A tryptophan, with its broad ring and a nitrogen able to donate a hydrogen bond, stands out in the largely helical site used here. It belongs to the target, a TetR/AcrR family transcriptional regulator C-terminal domain-containing protein from an unclassified Streptomyces. The binder is a 79-residue minibinder. All structures and binding effects described below are predicted by computer, and none has been measured.

Target sequence: MAQAVASFTRPTASPHAMRYTEWVLHTLAGTGLPPYTKLHIHLTIFAHVQGLAMAEDMETQARQDTGLSAAEWMVRNEPQFDAISASGDYPLLNSRFEHEEFELDLDELFEFGLRRTLDGIAVMIGETSA

Starting binder sequence: SELFRRLVRRVQAQGDSDEPLRLIVARQVALNAHENGELSDEDYDEFVDLLQAKYDAIMAGDEAEVARIDAEIDEIVDR

Predicted structure:
Amino acid sequence: MAQAVASFTRPTASPHAMRYTEWVLHTLAGTGLPPYTKLHIHLTIFAHVQGLAMAEDMETQARQDTGLSAAEWMVRNEPQFDAISASGDYPLLNSRFEHEEFELDLDELFEFGLRRTLDGIAVMIGETSA
Amino acid sequence: SELFRRLVRRVQAQGDSDEPLRLIVARQVALNAHENGELSDEDYDEFVDLLQAKYDAIMAGDEAEVARIDAEIDEIVDR
């Protein structure tokens, strides 16, 4: 299956992608926002979703290449991280690893970024619609 | 479809004042899943139709219709 590659400056010329963009502009029509701002909202949402999808693709490839889960990889690489940390150059990072689990949950990260992004957009829309 | 299901659930987890924005996010997730081969043409089209119907119901203030559509969305997501 060919993987779709999208960029901000070379958008995919497909009917599904173009219908989606048209729909976004329609959905935002009542906001009073300038057309270019609506495009920025669209592209910001695209970037957030695509970033998570790419992170998942990278994890899939890493498992395939190494035979290790992310947790197993971290255990295997602890000595290298410990050696770097011994320099004292990263006191904030050292404090983090000493007291917390080292597992990043990509779904939780997605929700965190989504919440921050949509809250900011909603504030902007509320300021304009007044 | 596992990534599709997980992300749609995160998008739909809370009802708040940015519901139209969340519909846009859900459609982007579906588009990515379709382009990556995780959703068939038929499932993608059905999901998109439900998002349009949900948008229309939200704009009409029809809370009962929103709830019915959310149940249909849950069914597609759980496939």
């Amino acid at each position: 299956m060919a993987q779709a590659v999208a960029s901000f400056t070379r958008p995919t010329a497909s009917p599904h992608a173009m219908r989606y963009t048209e729909w976004v502009l329609h959905t935002l029509a009542g906001t009073g926002l300038p057309p270019y701002t609506k495009l920025h909202i669209h592209l910001t949402i695209f970037a957030h979703v695509q970033g998570l999808a790419m992170a998942e693709d990278m994890e899939t490839q890493a498992r395939q290449d190494t035979g290790l889960s992310a947790a197993e990889w971290m255990v295997r690489n602890e000595p290298q991280f410990d050696a770097i940390s011994a320099s004292g150059d990263y006191p904030l990072l050292n404090s983090r690893f000493e007291h917390e689990e080292f597992e990043l949950d990509l779904d939780e990260l997605f929700e965190f970024g989504l919440r921050r992004t949509l809250d900011g957009i909603a504030v902007m829309i509320g300021e304009t619609s007044a | 479809s596992e990534l599709f299901r997980r992300l749609v659930r995160r998008v739909q987890a809370q009802g708040d004042s940015d519901e139209p924005l969340r519909l846009i996010v859900a459609r982007q997730v579906a588009l990515n899943a379709h382009e990556n081969g995780e959703l068939s043409d038929e499932d993608y089209d059905e999901f998109v139709d439900l998002l349009q119907a949900k948008y229309d119901a939200i704009m009409a203030g029809d809370e009962a219709e929103v709830a019915r559509i959310d149940a249909e969305i849950d069914e597609i997501v759980d496939r």

The binder's first helix lies against the target's Glu56, Asp107 and Phe110. Its second runs from the target's Leu118 past Ile45 and Val49 to Tyr20, and its third reaches that tryptophan, Trp23. Each round changes the binder and compares the result with the best design so far.

Round 1 changes Arg22 to Asp, and computed binding goes down sharply. In the second helix, the arginine rests against the target's Leu118, close to the like charge of Arg115. An acid might seem a better neighbor, but the variant yields no dependable model of the complex. Aspartate's short reach and poor fit in helices are possible causes. Arg22 stays.

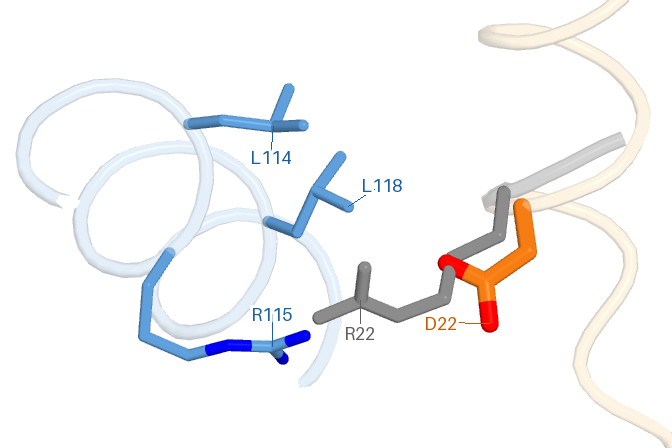
Arg22 to Asp near the target's Leu114, Arg115 and Leu118, with the old side chain in gray, the new one in orange and target residues in blue. Throughout, dashed lines are the polar contacts of just the one model drawn; only those that persist from model to model count as bonds in the text.

Round 2 pairs Arg6 to Glu with Asp16 to Asn, and computed binding goes down. Arg6, in the first helix, forms salt bridges with the target's Glu56 and Asp107, while Asp16, in a loop, forms one with Arg115. The variant cannot be placed reliably on the target. Putting an acid beside acids and neutralizing the loop's charge could each do harm, and both changes are dropped.

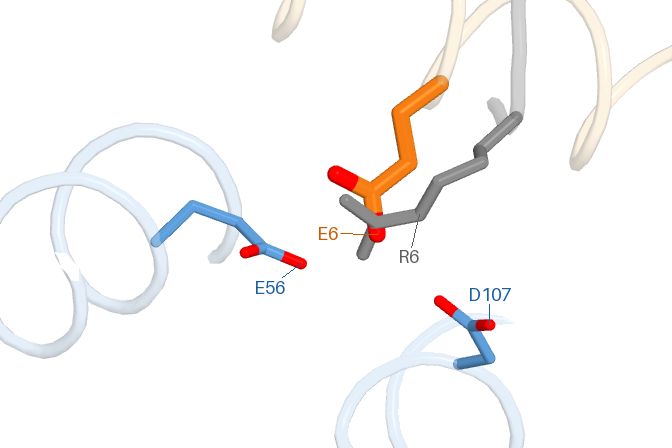
Arg6 to Glu beside the target's Glu56 and Asp107.

In round 3, Arg6 to Val and Arg27 to Lys together send computed binding down. Valine gives up the salt bridges and only grazes the target's Asp107. Lysine, in the second helix, lies against the target's Tyr20 and Trp23 as arginine did. The lost charge pairing is the likelier cause, although the changes are not tested separately. Neither is kept.

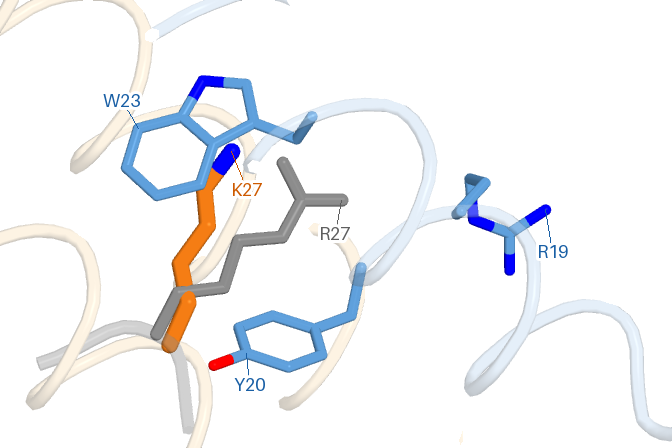
Arg27 to Lys with the target's Arg19, Tyr20 and Trp23.

Round 4 changes Gln28 to Phe, and computed binding goes down. This second-helix glutamine sits among the target's Tyr20, Phe46 and Val49 and hydrogen bonds to Tyr20. Phenylalanine keeps those neighbors and adds His42, but cannot make that bond, and the binder's Asn32 loses its own bond to the target's Gln50. Extra ring surface apparently fails to repay the polar contacts, so glutamine remains.

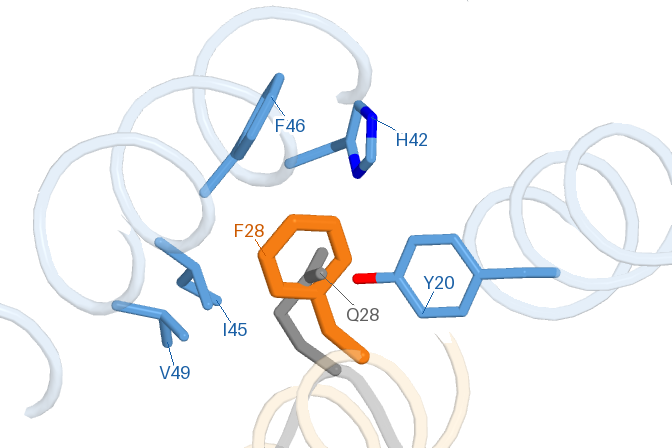
Gln28 to Phe among the target's Tyr20, His42, Ile45, Phe46 and Val49.

With Leu7 to Ile and His34 to Ala in round 5, computed binding goes down. Isoleucine touches the target's Leu52 and Phe110 just as leucine does, but the binder's Arg10 and Val11, further along the first helix, come away from Phe110. In the second helix, alanine loses the histidine's contact with the target's His16. Either loss could matter, and the pair is discarded.

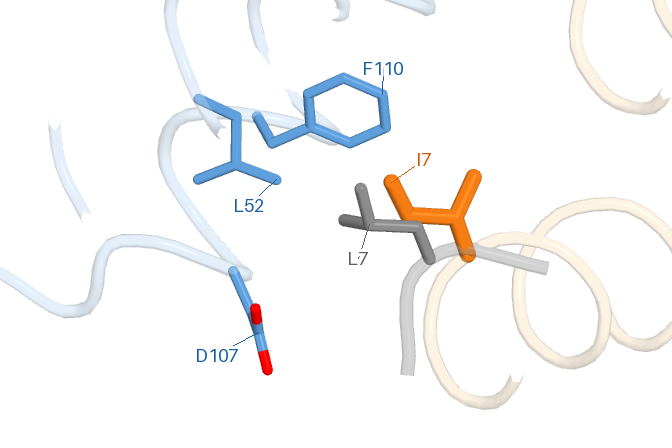
Leu7 to Ile near the target's Leu52, Asp107 and Phe110.

Round 6 tries Leu31 to Phe, which leaves computed binding about level. The leucine, in the second helix, leans on the target's Tyr20, and the larger ring also reaches His16 and Ala17. Meanwhile the binder's Ile24 loses touch with the target's Trp23. There seems to be room for a ring here but no net reward, and the change is not adopted.

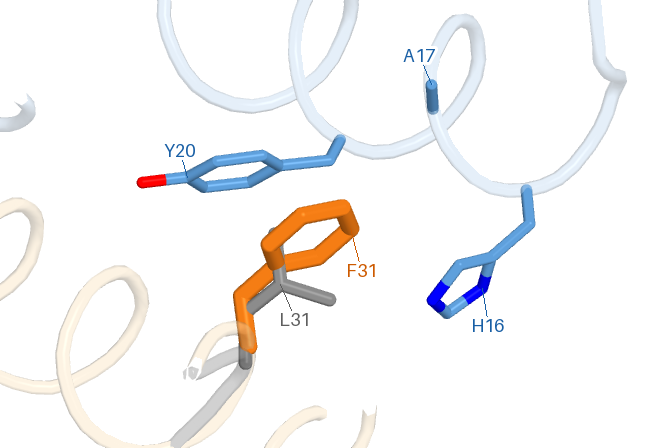
Leu31 to Phe beside the target's His16, Ala17 and Tyr20.

Round 7 combines Leu7 to Phe with Gln28 to Val, and computed binding holds roughly steady. Phe7 retains the target's Leu52 and Phe110 and spreads onto Val49, Ala53 and Glu56. Val28 meets the target's Ile45, Phe46 and Val49 but leaves Tyr20, hydrogen bond included. A gain at one position may offset a loss at the other, or both may be neutral. Neither goes forward.

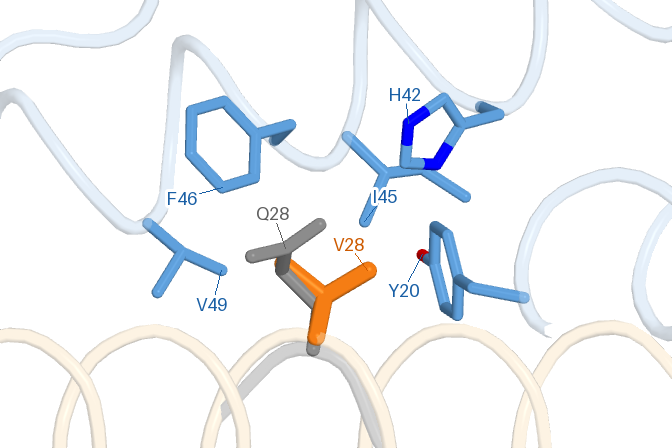
Gln28 to Val with the target's Tyr20, Ile45, Phe46 and Val49.

Arg6 to Lys is the change in round 8, and computed binding goes down. Lysine preserves the salt bridges to the target's Glu56 and Asp107, and the binder's Arg10 gains one with Asp107, so the contacts do not explain the drop. Arginine's flat, forked tip may span these acids better than a compact amine does. Arg6 is retained.

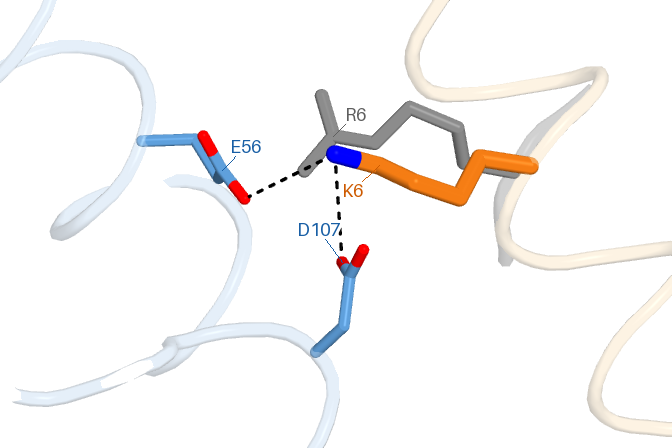
Arg6 to Lys near the target's Glu56 and Asp107.

Round 9 changes Leu31 to Asp, with little effect on computed binding. Where leucine lies against the target's Tyr20, aspartate merely brushes it and His16. Elsewhere the binder's Tyr55 gains a hydrogen bond to the backbone of the target's His26, which may compensate. Since both a ring and a small acid are tolerated, position 31 probably contributes little through hydrophobic contact. Leucine stays.

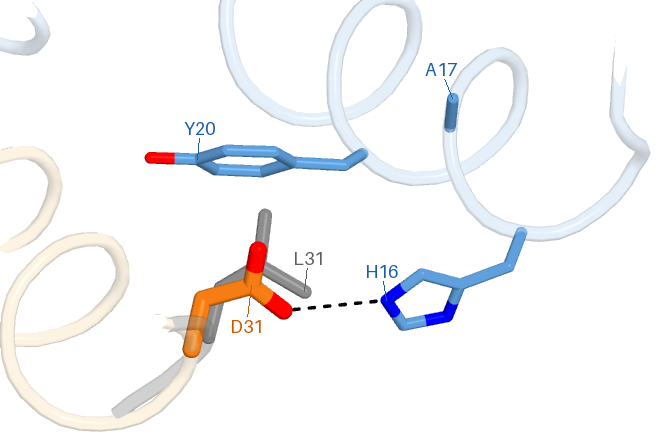
Leu31 to Asp beside the target's His16, Ala17 and Tyr20.

In round 10, Gln52 to Tyr leaves computed binding essentially unchanged. From the third helix, glutamine hydrogen bonds to the target's Trp23. Tyrosine instead settles against Trp23 and Arg19 without that bond. This looks like an even exchange of a polar contact for ring packing, and it is not carried forward.

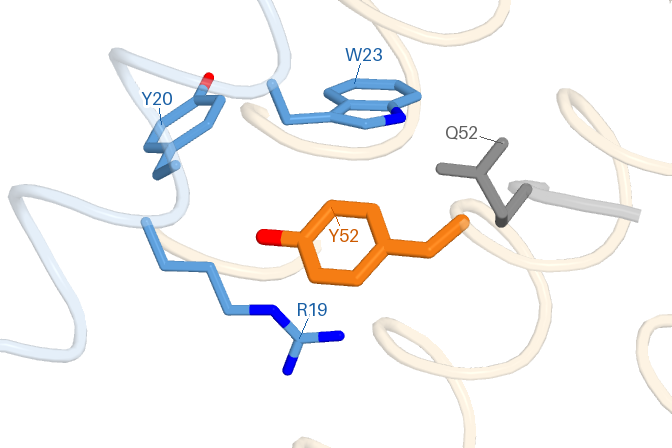
Gln52 to Tyr next to the target's Arg19 and Trp23.

Round 11 makes Leu21 to Phe and Glu35 to Gln, and computed binding goes down steeply. Leu21, early in the second helix, fits against the target's Leu118, Ile121 and Ile125, while Glu35 has no lasting contact with the target. No trustworthy arrangement of the complex emerges. A ring too bulky for that hydrophobic patch is a plausible cause, though the lost charge cannot be excluded. Both changes are set aside.

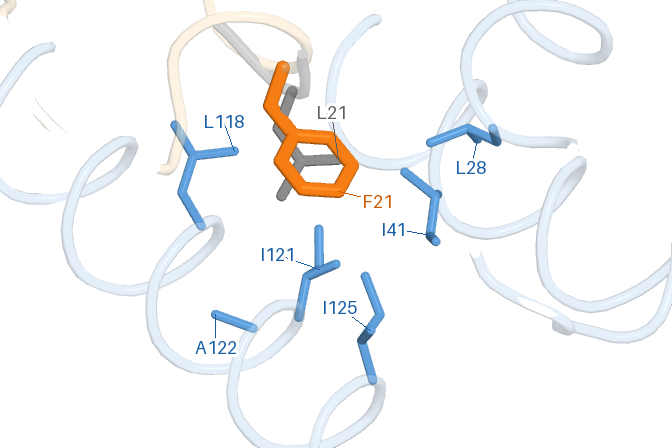
Leu21 to Phe among the target's Leu118, Ile121, Ala122 and Ile125.

When round 12 joins Leu21 to Ile with Gln28 to Val, computed binding goes down. Isoleucine keeps the target's Leu118 and Ile121 but misses Ile125, and valine again trades Tyr20 for Ile45. The binder's Arg10 and Val11 also slip off the target's Phe110. Val28 was tolerated alongside Phe7, which casts suspicion on Ile21, but Phe7 could have masked a cost. Neither change is kept.

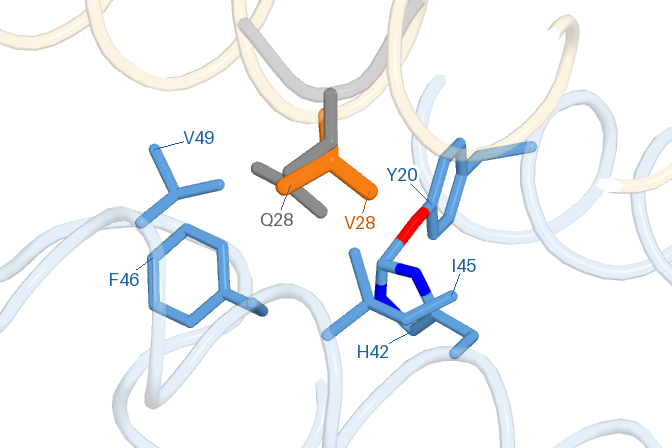
Gln28 to Val near the target's Tyr20, Ile45, Phe46 and Val49.

Round 13 changes Gln52 to Glu, and computed binding goes up. The hydrogen bond to the target's Trp23 gives way to packing against its ring, and the new carboxylate forms a salt bridge with Arg19. The binder's Asp49 pairs with that arginine too, although the binder's Arg27 now lies near its like charge. Tyrosine reached the same target residues without benefit, so negative charge is the likely advantage. This becomes the best design so far.

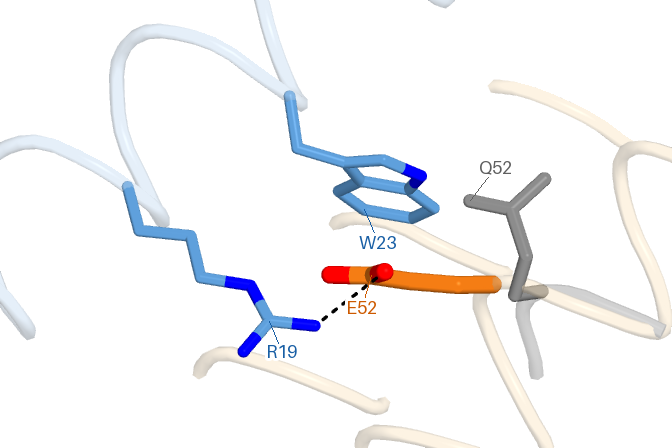
Gln52 to Glu with the target's Arg19 and Trp23.

In round 14, Gln28 to Lys makes computed binding go up. Lysine keeps contact with the target's Tyr20, Phe46 and Val49, and hydrogen bonds to Gln50 in place of Tyr20. The binder's Leu31 gains the target's His16 and Ala17, while the bridge from the binder's Asp49 to Arg19 lapses. A long carbon stem with a polar tip seems to serve this mixed surface in a way phenylalanine and valine cannot. Lys28 is carried forward with Glu52.

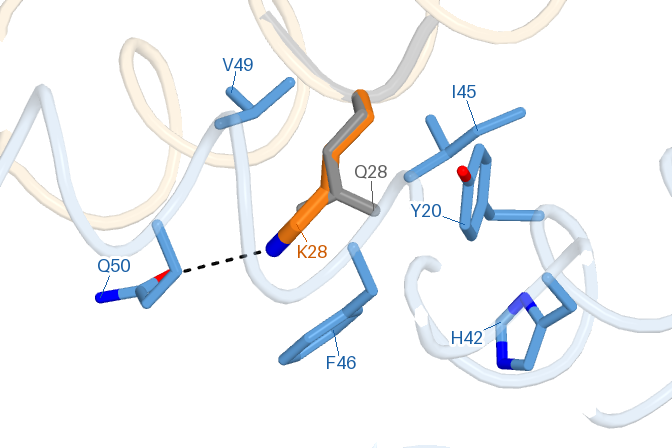
Gln28 to Lys among the target's Tyr20, Phe46, Val49 and Gln50.

Round 15 brings Ile24 to Arg and Asp45 to Thr, and computed binding stays about where it is. In the second helix, Ile24 touches the target's Tyr20, Val24 and Ile45. Arginine reaches further, adding Trp23 and Leu28, hydrogen bonds to Thr27 and a salt bridge with Glu127. In the third helix, threonine loses the aspartate's faint contact with the target's His16. The cost of partly burying a charge may cancel the new bonds. Neither change is adopted.

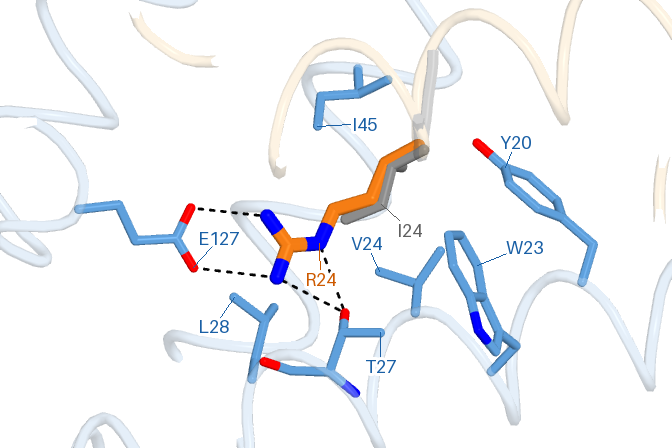
Ile24 to Arg with the target's Trp23, Val24, Thr27, Ile45 and Glu127.

Round 16 changes Leu31 to Ile, and computed binding goes down. Leucine now covers the target's His16, Ala17 and Tyr20, whereas isoleucine meets only Tyr20, and the binder's Tyr44 also leaves His16. Aspartate was tolerated in an earlier design, so lost packing is an incomplete explanation. Branching close to the backbone may disturb the helix, or the position may matter more with Lys28 and Glu52 present. Leu31 remains.

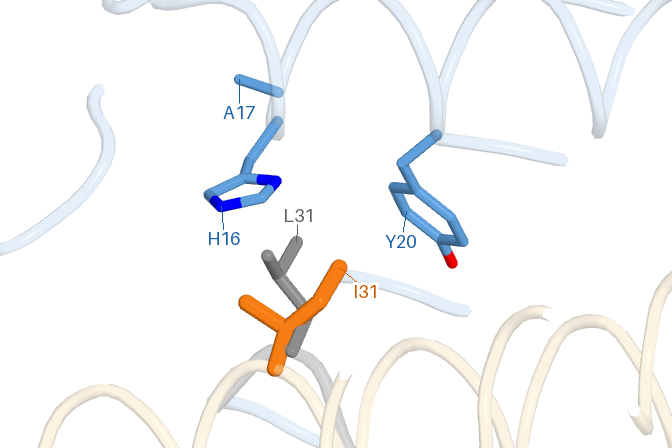
Leu31 to Ile beside the target's His16, Ala17 and Tyr20.

Round 17 pairs Gln14 to Leu with Arg27 to Tyr, and computed binding goes up. The loop glutamine has no persistent contact at this stage, while leucine nestles against the target's Leu114 and Arg115. Tyrosine keeps the arginine's contacts with the target's Tyr20 and Trp23 and adds a hydrogen bond to Arg19. The binder's Asp49 regains its salt bridge to Arg19. Added hydrophobic contact and the removal of a positive charge near Arg19 could both help, and their shares cannot be separated. Both changes are kept.

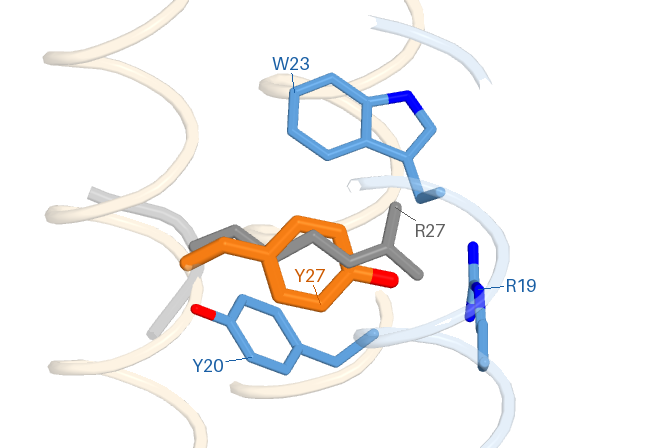
Arg27 to Tyr with the target's Arg19, Tyr20 and Trp23.

The best design overall carries Gln14 to Leu, Arg27 to Tyr, Gln28 to Lys and Gln52 to Glu. Its computed binding is far above that of the starting design, and its interface is predicted with confidence.

Final binder sequence: SELFRRLVRRVQALGDSDEPLRLIVAYKVALNAHENGELSDEDYDEFVDLLEAKYDAIMAGDEAEVARIDAEIDEIVDR

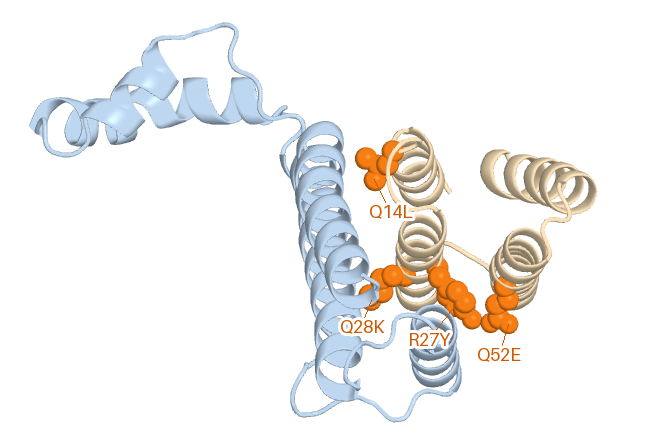
The whole final complex, with the target in pale blue, the binder in pale orange and the side chains that differ from the start as orange spheres.

For this target, the predictions favor a hydrophobic center with matched charges around it. The binder's Leu7 and Val11 cover the target's Phe110, and its Leu21, Ile24, Val25 and Val29 meet the surface formed by the target's Ile45, Val49, Leu114, Leu118 and Ile121. Binder position 28 does best with lysine, which can lie along the target's Tyr20 and Phe46 and still bond to Gln50. The target's Arg19 and Trp23 are best served by glutamate at binder position 52, supported by Asp49. Tyrosine at 27 and leucine at 14 are favored as a pair. At binder position 6, arginine is the preferred partner for the target's Glu56 and Asp107, and even lysine falls short.

The predictions argue against aspartate at binder position 22, phenylalanine at 28 and isoleucine at 31. They also advise caution in replacing Leu21, though that evidence comes only from paired changes. Additional contacts at binder positions 24 and 31 bring no clear gain in the variants tried, so matching the target's charges and hydrogen-bond partners looks more useful than simply adding bulk.